# Antibody substitutions at the Ras-binding domain of PI3K-C2β

The site on the Ras-binding domain of human phosphatidylinositol 4-phosphate 3-kinase C2 domain-containing subunit beta (PI3K-C2β) poses a mixed chemical problem. Aromatic and aliphatic side chains lie among acids, arginines and exposed backbone, so a binder must cover nonpolar surface without leaving buried polar groups unpaired.

All structures and binding outcomes described here are computed predictions, not measurements. The binder is an antibody Fv, numbered sequentially along each chain. Its residues are marked VH or VL, and unmarked residues belong to the target.

Target sequence: EVNLKVTVLCDRLQEALTFTCNCSSTVDLLIYQTLCYTHDDLRNVDVGDFVLKPCGLEEFLQNKHALGSHEYIQYCRKFDIDIRLQLME

Starting Fv, the first baseline: VH: QVQLVQSGAEVKKPGSSVKVSCKASGYTSTSLPINWVRQAPGQGLEYLGIIWAGRGYTNYNEKFKGRVTITADKSTSTAYMELSSLRSEDTAVYYCARLVLEEGSITEMIYVWGQGTMVTVSS VL: DVVMTQSPLSLPVTLGQPASISCRSSQSLVAQLGIDMLYWFQQRPGQSPRRLIYQASNRDSGVPDRFSGSGSGTDFTLKISRVEAEDVGVYYCMQKLTGYWTFGQGTKLEIK

Predicted structure:
């Protein structure tokens, strides 16, 4: 059971947001918490329209899966590398 | 540690305008939004609007559209709220509130509030 | 427009006893993933407001564990398990699902 420091890059804010997340948290939960800061009217927002992409990789995290189940996350933890994800629509 | 310092109290006549400043100190990112709220004497809290300073995007409470303008100057880390066509009902303490990343804790972002600026509208 | 209604508006409490404040929204505040966009603020006399609870039940950093939030949808409750002198002030619920903040009328907590 491990807390992860995760940085999400948000083009809408032109800013990076850093969260502490449990490794068992789903990707869509992290997406939605990010959207809570990037959007004003949350009734018009669907978390399913967004994905998180590890910076520097051409793959996407699976929205319904735990953060800690992804190889990128496991690699960053093993080698003490900052976890950096791009929010994409 | 971030603090928001607002400009001093003002006394205004009906029909005039007021511009309240809100300066961030103790360094923080300038891109996170700044919210404005007011509180009439003895009354509850009332929302005015928000600005995302990096994009200049604003959204105002419909009650105040046409009278409120929220702006920001990134170079000075200062946000401004201007309310025009003042009425006696606009007498209130005006607050800014900014979402910040709390140093030493990254589990959640918190709101930091300014000290408030009393604006009195009387003839 | 969303209307936020608090009860009671005045809450005298004996020191050391529990307190409970109700907040009702005219519309459901449930967003995606079961998250309720409901927040609790405290305003001590002469001070700026301070957020206590975010997303219905999560305490902000530095908020004592005697404060707890509960509820979902349209009905929410703030509880203080044992009221202390420093808890005197006005408590507001607030929603931000709709693109701006709507506050309840406030509940003034006093020691009797």
């Amino acid at each position: 059971e491990v807390n992860l420091k995760v940085t999400v890059l948000c083009d809408r804010l032109q800013e990076a947001l850093t969260f502490t997340c449990n490794c068992s948290s789903t990707v869509d939960l992290l997406i939605y918490q990010t959207l809570c800061y990037t959007h004003d009217d949350l009734r018009n927002v669907d978390v399913g329209d967004f994905v998180l992409k590890p910076c520097g990789l051409e793959e996407f995290l699976q929205n319904k899966h735990a953060l800690g189940s992804h190889e990128y996350i496991q690699y960053c933890r093993k080698f003490d590398i900052d976890i950096r994800l791009q929010l994409m629509e | 540690q971030v603090q928001l310092v607002q400009s001093g109290a003002e006394v205004k006549k009906p029909g005039s305008s007021v511009k309240v400043s809100c300066k961030a100190s103790g360094y923080t990112s300038t891109s996170l939004p700044i919210n404005w709220v007011r509180q009439a004497p003895g009354q509850g809290l009332e929302y005015l609007g928000i600005i995302w300073a990096g994009r200049g995007y604003t959204n105002y409470n419909e009650k105040f559209k046409g009278r409120v303008t929220i702006t920001a100057d990134k170079s000075t880390s200062t946000a401004y709220m201007e309310l025009s066509s003042l009425r006696s009902e606009d007498t209130a303490v005006y607050y800014c509130a900014r979402l910040v990343l709390e140093e030493g804790s990254i589990t959640e972002m918190i709101y930091v509030w300014g000290q408030g600026t009393m604006v009195t509208v009387s003839s | 427009d969303v209307v936020m209604t608090q009860s009671p508006l005045s809450l005298p409490v004996t020191l050391g006893q529990p307190a409970s404040i109700s907040c009702r929204s005219s519309q459901s505040l449930v967003a995606q993933l079961g998250i309720d966009m409901l927040y609790w603020f405290q305003q001590r006399p002469g001070q700026s407001p301070r957020r206590l609870i975010y997303q219905a039940s999560n305490r902000d950093s530095g908020v004592p564990d005697r404060f707890s939030g509960s509820g979902s949808g349209t009905d929410f409750t703030l509880k203080i398990s044992r009221v202390e002198a420093e808890d005197v002030g006005v408590y507001y619920c607030m929603q931000k699902l709709t693109g701006y903040w709507t506050f309840g009328q406030g509940t003034k907590l006093e020691i009797k």

## Round 1

VH Arg55Ile is predicted to leave binding essentially unchanged. In CDR-H2, isoleucine still rests against Arg12 and removes a close pairing of positive charges. That relief brings no evident net benefit, and the substitution is not kept.

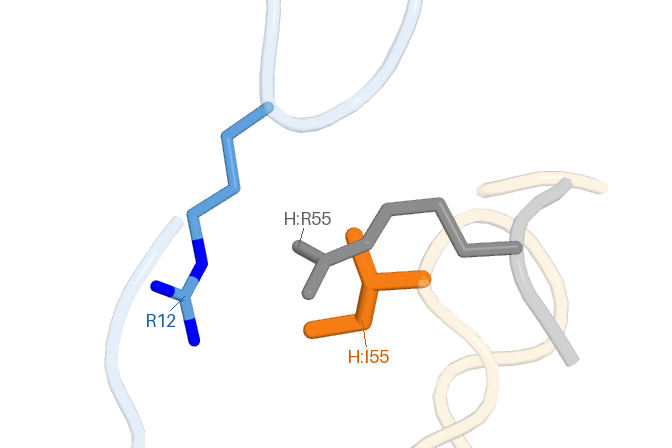
VH Arg55Ile beside Arg12, with the old side chain in gray, the new one in orange and target residues in blue. These views use one predicted model apiece and draw its polar contacts as dashes; some don't hold up in repeat predictions, and the text doesn't count them.

## Round 2

VH Ile106Glu has little effect on predicted binding and is set aside. The CDR-H3 isoleucine lies against Thr20, whereas glutamate only grazes Thr20 and Lys5. New backbone hydrogen bonding between VH Thr107 and Thr20 may offset the lost packing.

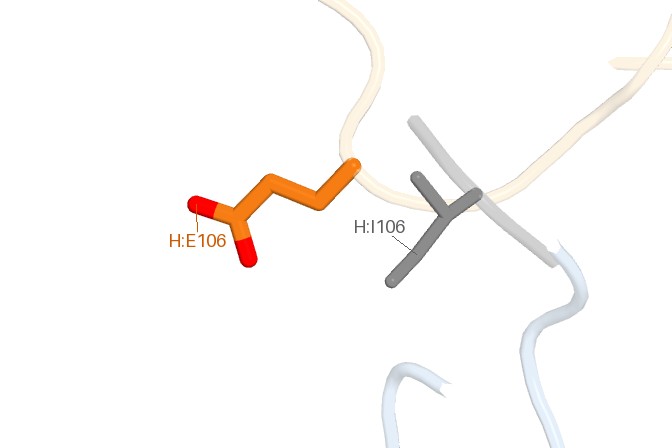
VH Ile106Glu, with the old binder superposed on the new pose and no target residue near enough to draw.

## Round 3

With VH Leu99Met + VH Ile106Gly + VH Met109Leu, predicted binding holds level, and the baseline stays. Within CDR-H3, VH Met99 still meets Tyr37, and VH Leu109 still covers Leu17 and Tyr37, suggesting that similar nonpolar side chains are tolerated. VH Gly106 trades packing against Thr20 for a hydrogen bond from its backbone.

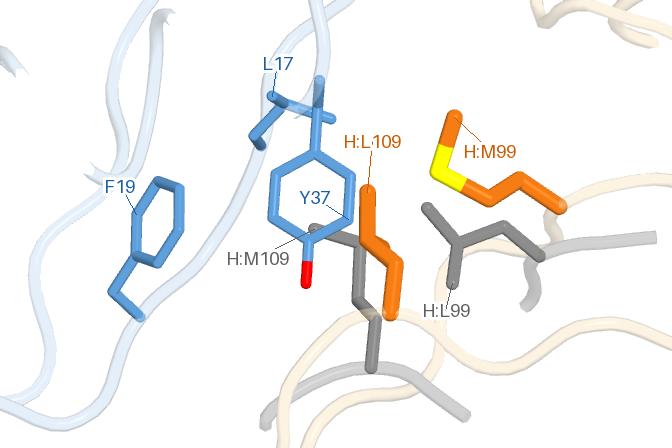
VH Met109Leu and VH Leu99Met with Leu17, Phe19 and Tyr37.

## Round 4

VH Ser31Tyr + VL Ile35His + VL Thr98Gln is predicted to impair binding severely and is discarded. The original residues contact Glu15, Tyr32 and Arg43, respectively. The variant cannot be placed reliably on the target, so contacts cannot identify the responsible substitution.

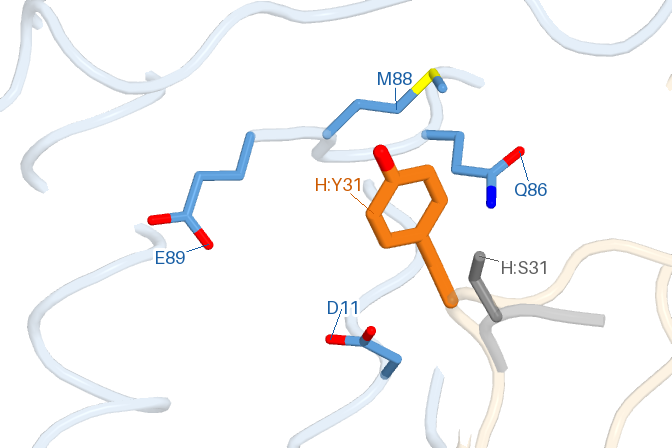
VH Ser31Tyr with Asp11, Gln86, Met88 and Glu89, the old binder superposed on the new pose.

## Round 5

VL Thr98Lys is predicted to impair binding, leaving the baseline in place. Both side chains reach Arg43 from CDR-L3, but lysine brings a positive charge that plausibly repels it. CDR-H2 also loses contact with Arg12 and Leu13.

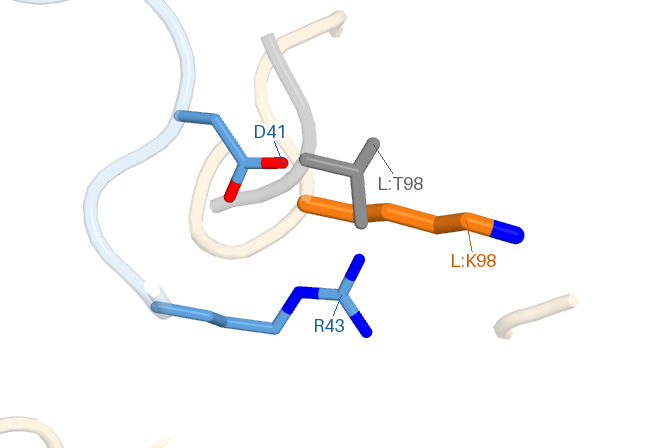
VL Thr98Lys beside Asp41 and Arg43.

## Round 6

VL Leu97Phe makes no appreciable difference to predicted binding and is not retained. The ring preserves CDR-L3 packing against Leu42 and Arg43, although the backbone hydrogen bond to Leu42 disappears. There appears to be room for an aromatic side chain.

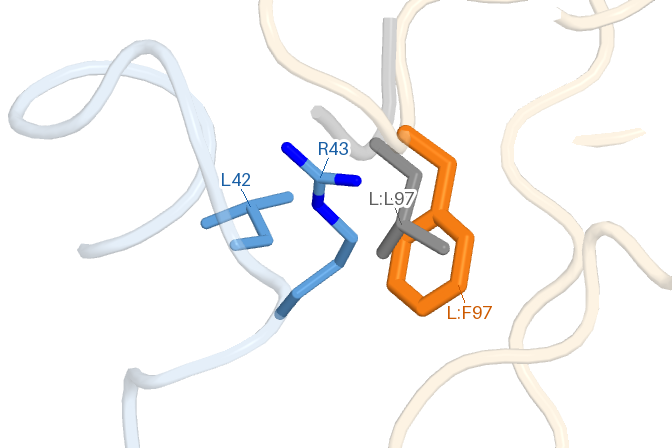
VL Leu97Phe beside Leu42 and Arg43.

## Round 7

VH Thr107Asn + VH Met109Gln + VL Leu97Phe is predicted to be neutral for binding, so the baseline stands. VH residue 107 exchanges a marginal contact with Thr20 for one with Gln33. VH Gln109 hydrogen-bonds to Tyr37, perhaps compensating for lost packing against Leu17 and Tyr37. VL Phe97 retains the leucine's contacts, this time including the backbone bond.

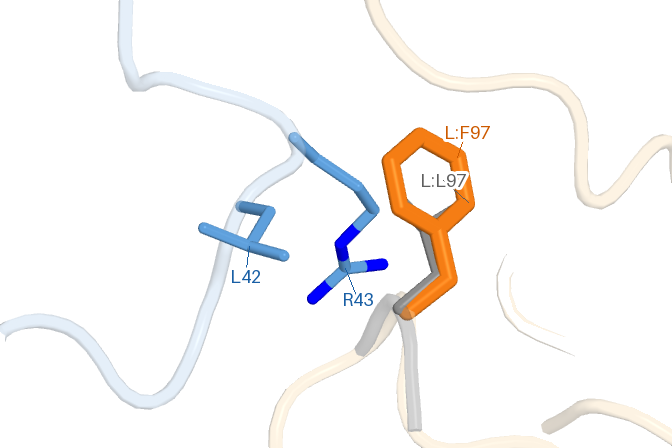
VL Leu97Phe with Leu42 and Arg43.

## Round 8

VH Trp52Arg is predicted to improve binding and enters the baseline. The CDR-H2 tryptophan lies against Leu13, His39 and Asp40. Arginine instead forms a salt bridge with Asp40, hydrogen-bonds to the Tyr37 backbone and contacts Thr38. A cationic donor probably suits this junction of helix end and acidic loop better than a bulky ring does.

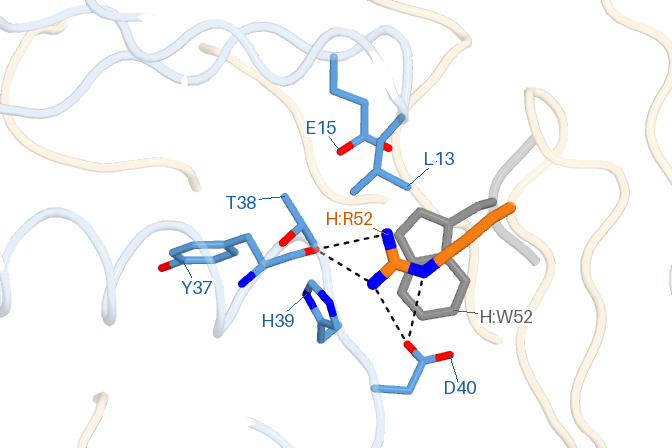
VH Trp52Arg among Leu13, Glu15, Tyr37, Thr38, His39 and Asp40.

## Round 9

Together, VH Thr107Asp + VL Gln32Ser + VL Leu97Phe are predicted to impair binding, and none is kept. In CDR-L1, the shorter serine retains contact with Tyr32 and Val47 but loses the glutamine's hydrogen bond to Asp46. VL Phe97 gives up Leu42, and VH residue 107 leaves the edge of Thr20 to bond with Gln33 through its backbone. The losses at Asp46 and Leu42 may both matter, but neither is isolated.

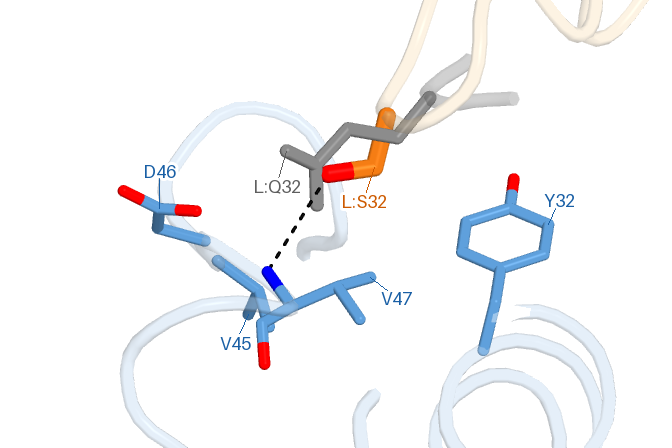
VL Gln32Ser with Tyr32, Val45, Asp46 and Val47.

## Round 10

For VH Tyr57Lys + VH Thr107Asn + VL Leu97Phe, the prediction is impaired binding, and the baseline is unchanged. The CDR-H2 tyrosine touches and hydrogen-bonds to Asp40, whereas lysine, despite its charge, merely brushes Leu13. That loss may outweigh the bonds VH Asn107 gains to the backbone of Thr20, Cys21 and Asn22. VL Phe97 preserves the leucine's contacts.

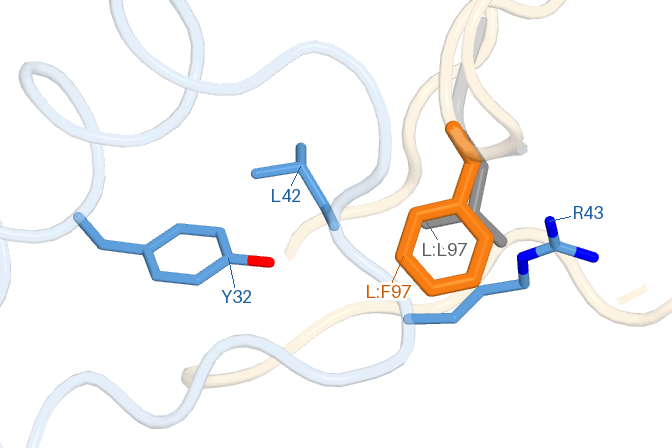
VL Leu97Phe with Tyr32, Leu42 and Arg43.

## Round 11

VH Arg52Val + VH Thr107Arg + VL Gln32Ile is predicted to impair binding greatly and is dropped. No dependable pose emerges. Valine cannot form the Asp40 salt bridge, and isoleucine lacks the amide for bonding to Asp46 and Val47. Both are likely costs, although the arginine replacing a threonine near Thr20 could also contribute.

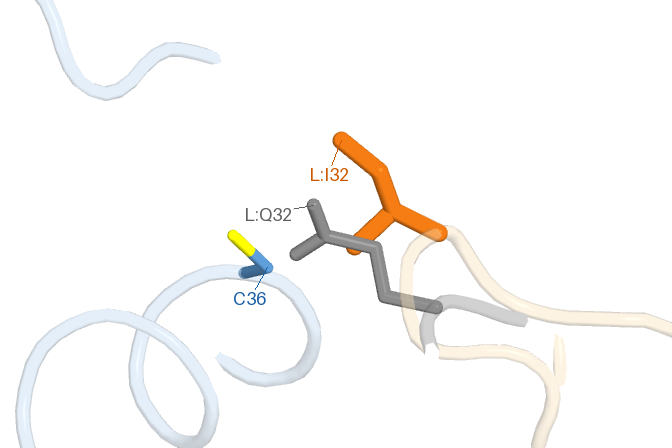
VL Gln32Ile with Cys36, the old binder superposed on the new pose.

## Round 12

VH Tyr57Lys + VL Met37Glu + VL Leu97Phe is predicted to impair binding and is not carried forward. VH Lys57 abandons Asp40 without finding a stable partner. In CDR-L1, glutamate replaces methionine's packing against Cys36 and Leu42 with a hydrogen bond to Tyr32, and VL Phe97 also loses Leu42. Charge may suit this nonpolar patch poorly, but the pose shifts and the effects cannot be separated.

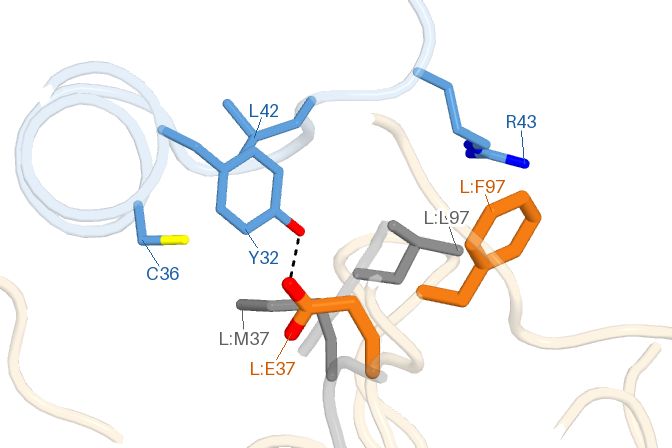
VL Leu97Phe and VL Met37Glu with Tyr32, Cys36, Leu42 and Arg43.

## Round 13

VL Gln32Leu is predicted to impair binding sharply, so glutamine stays. Glutamine lies against Tyr32 and hydrogen-bonds to Asp46 and the Val47 backbone, while the leucine variant has no well-defined pose. Since leucine is similar in size but nonpolar, the amide probably matters. The combinations containing serine or isoleucine here are consistent with that reading.

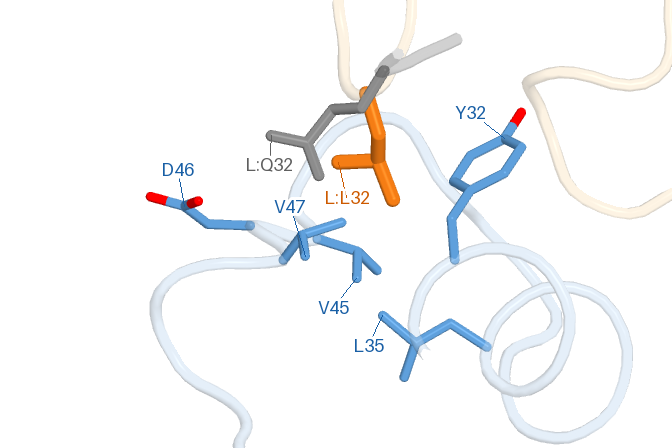
VL Gln32Leu with Tyr32, Leu35, Val45, Asp46 and Val47.

## Round 14

VH Glu108Pro is predicted to improve binding, giving a new baseline. The glutamate has no persistent target partner and proline only skims Tyr37, so direct contacts do not explain the gain. Proline may restrict CDR-H3 to a useful shape, or removing an unpaired charge may help.

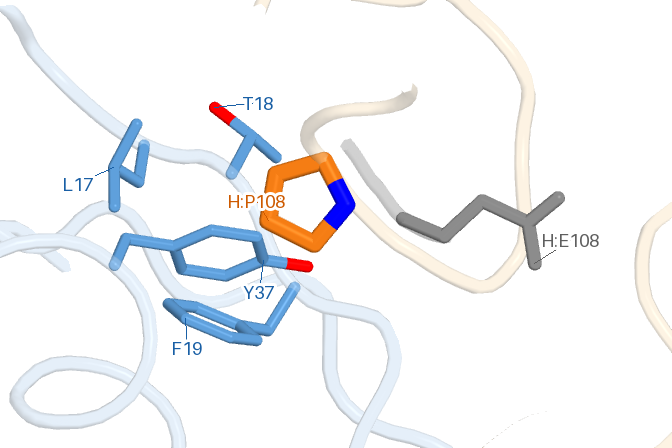
VH Glu108Pro with Leu17, Thr18, Phe19 and Tyr37, the old binder superposed on the new pose.

## Round 15

VH Ser31Tyr + VH Arg55Met + VL Leu97Tyr is predicted to improve binding slightly, and all three join the baseline. In CDR-H1, VH Tyr31 keeps the serine's contact with Leu13 and adds packing and hydrogen bonding to Gln14. VH Met55 rests against Arg12 without a like charge, though it forfeits a bond to the Thr38 backbone. VL Tyr97 keeps the leucine's contacts and adds packing against Leu42. No single substitution can be credited.

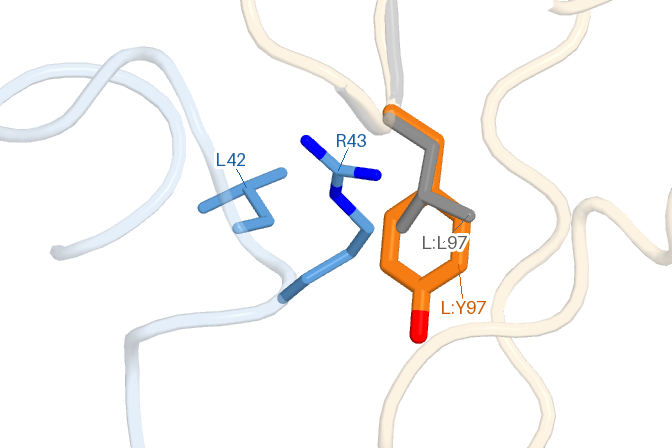
VL Leu97Tyr beside Leu42 and Arg43.

## Round 16

VH Tyr31Ser + VH Ile106Glu + VH Thr107Asp is predicted to impair binding severely and is rejected. In the baseline, VH Thr107 now bonds to the Thr18 backbone and nestles against Phe19 and Tyr37, whereas aspartate keeps only a faint contact with Tyr37. VH residue 106 moves from Thr18 to Thr20, VH Ser105 loses its pairing with Thr18, and VH Ser31 cannot reach Gln14. The adjacent acids may disrupt CDR-H3 pairing with the target strand, although their effect is not isolated.

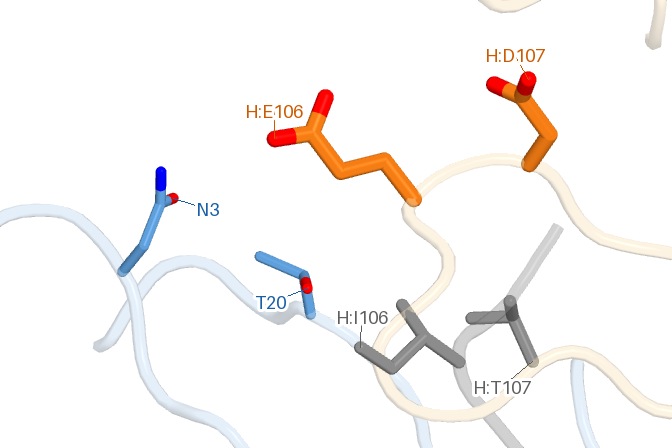
VH Thr107Asp and VH Ile106Glu with Asn3 and Thr20, the old binder superposed on the new pose.

## The resulting design

The best design is the baseline from round 15, predicted to bind far better than the start and with a confidently modelled interface. It carries VH Ser31Tyr + VH Trp52Arg + VH Arg55Met + VH Glu108Pro + VL Leu97Tyr.

Final Fv: VH: QVQLVQSGAEVKKPGSSVKVSCKASGYTSTYLPINWVRQAPGQGLEYLGIIRAGMGYTNYNEKFKGRVTITADKSTSTAYMELSSLRSEDTAVYYCARLVLEEGSITPMIYVWGQGTMVTVSS VL: DVVMTQSPLSLPVTLGQPASISCRSSQSLVAQLGIDMLYWFQQRPGQSPRRLIYQASNRDSGVPDRFSGSGSGTDFTLKISRVEAEDVGVYYCMQKYTGYWTFGQGTKLEIK

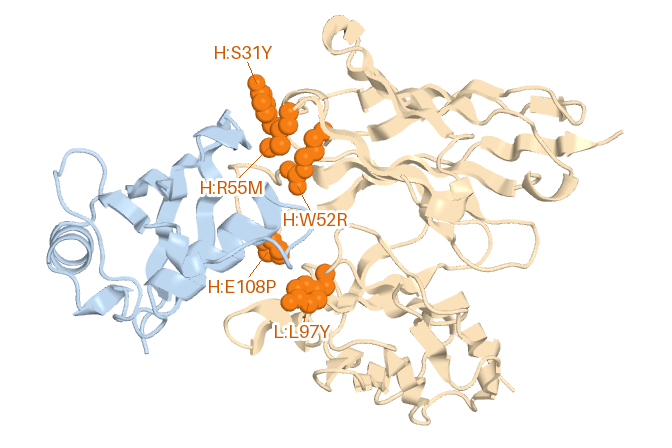
The final complex, with the target in pale blue, the binder in pale orange and side chains that differ from the start as orange spheres.

## What the target asks of a binder

The predictions most clearly favor arginine at VH 52 to pair with Asp40, glutamine at VL 32 to bond with Asp46 and Val47, and proline over glutamate at VH 108. Each preference rests on a single substitution.

Less directly, they favor nonpolar side chains at VL 37, against Cys36 and Leu42, and at VL 35, against Tyr32. They also support VH Ser105 and VH Thr107 pairing with the strand at Thr18, and, modestly and as a group, tyrosines at VH 31 and VL 97 with methionine at VH 55. VH Met109 covers Leu17 and Tyr37 but appears tolerant of change.

The predictions argue against a nonpolar residue at VL 32 and against lysine at VL 98, beside Arg43. On the evidence of combinations alone, they also discourage lysine at VH 57, glutamate at VL 37 and paired acids at VH 106 and 107.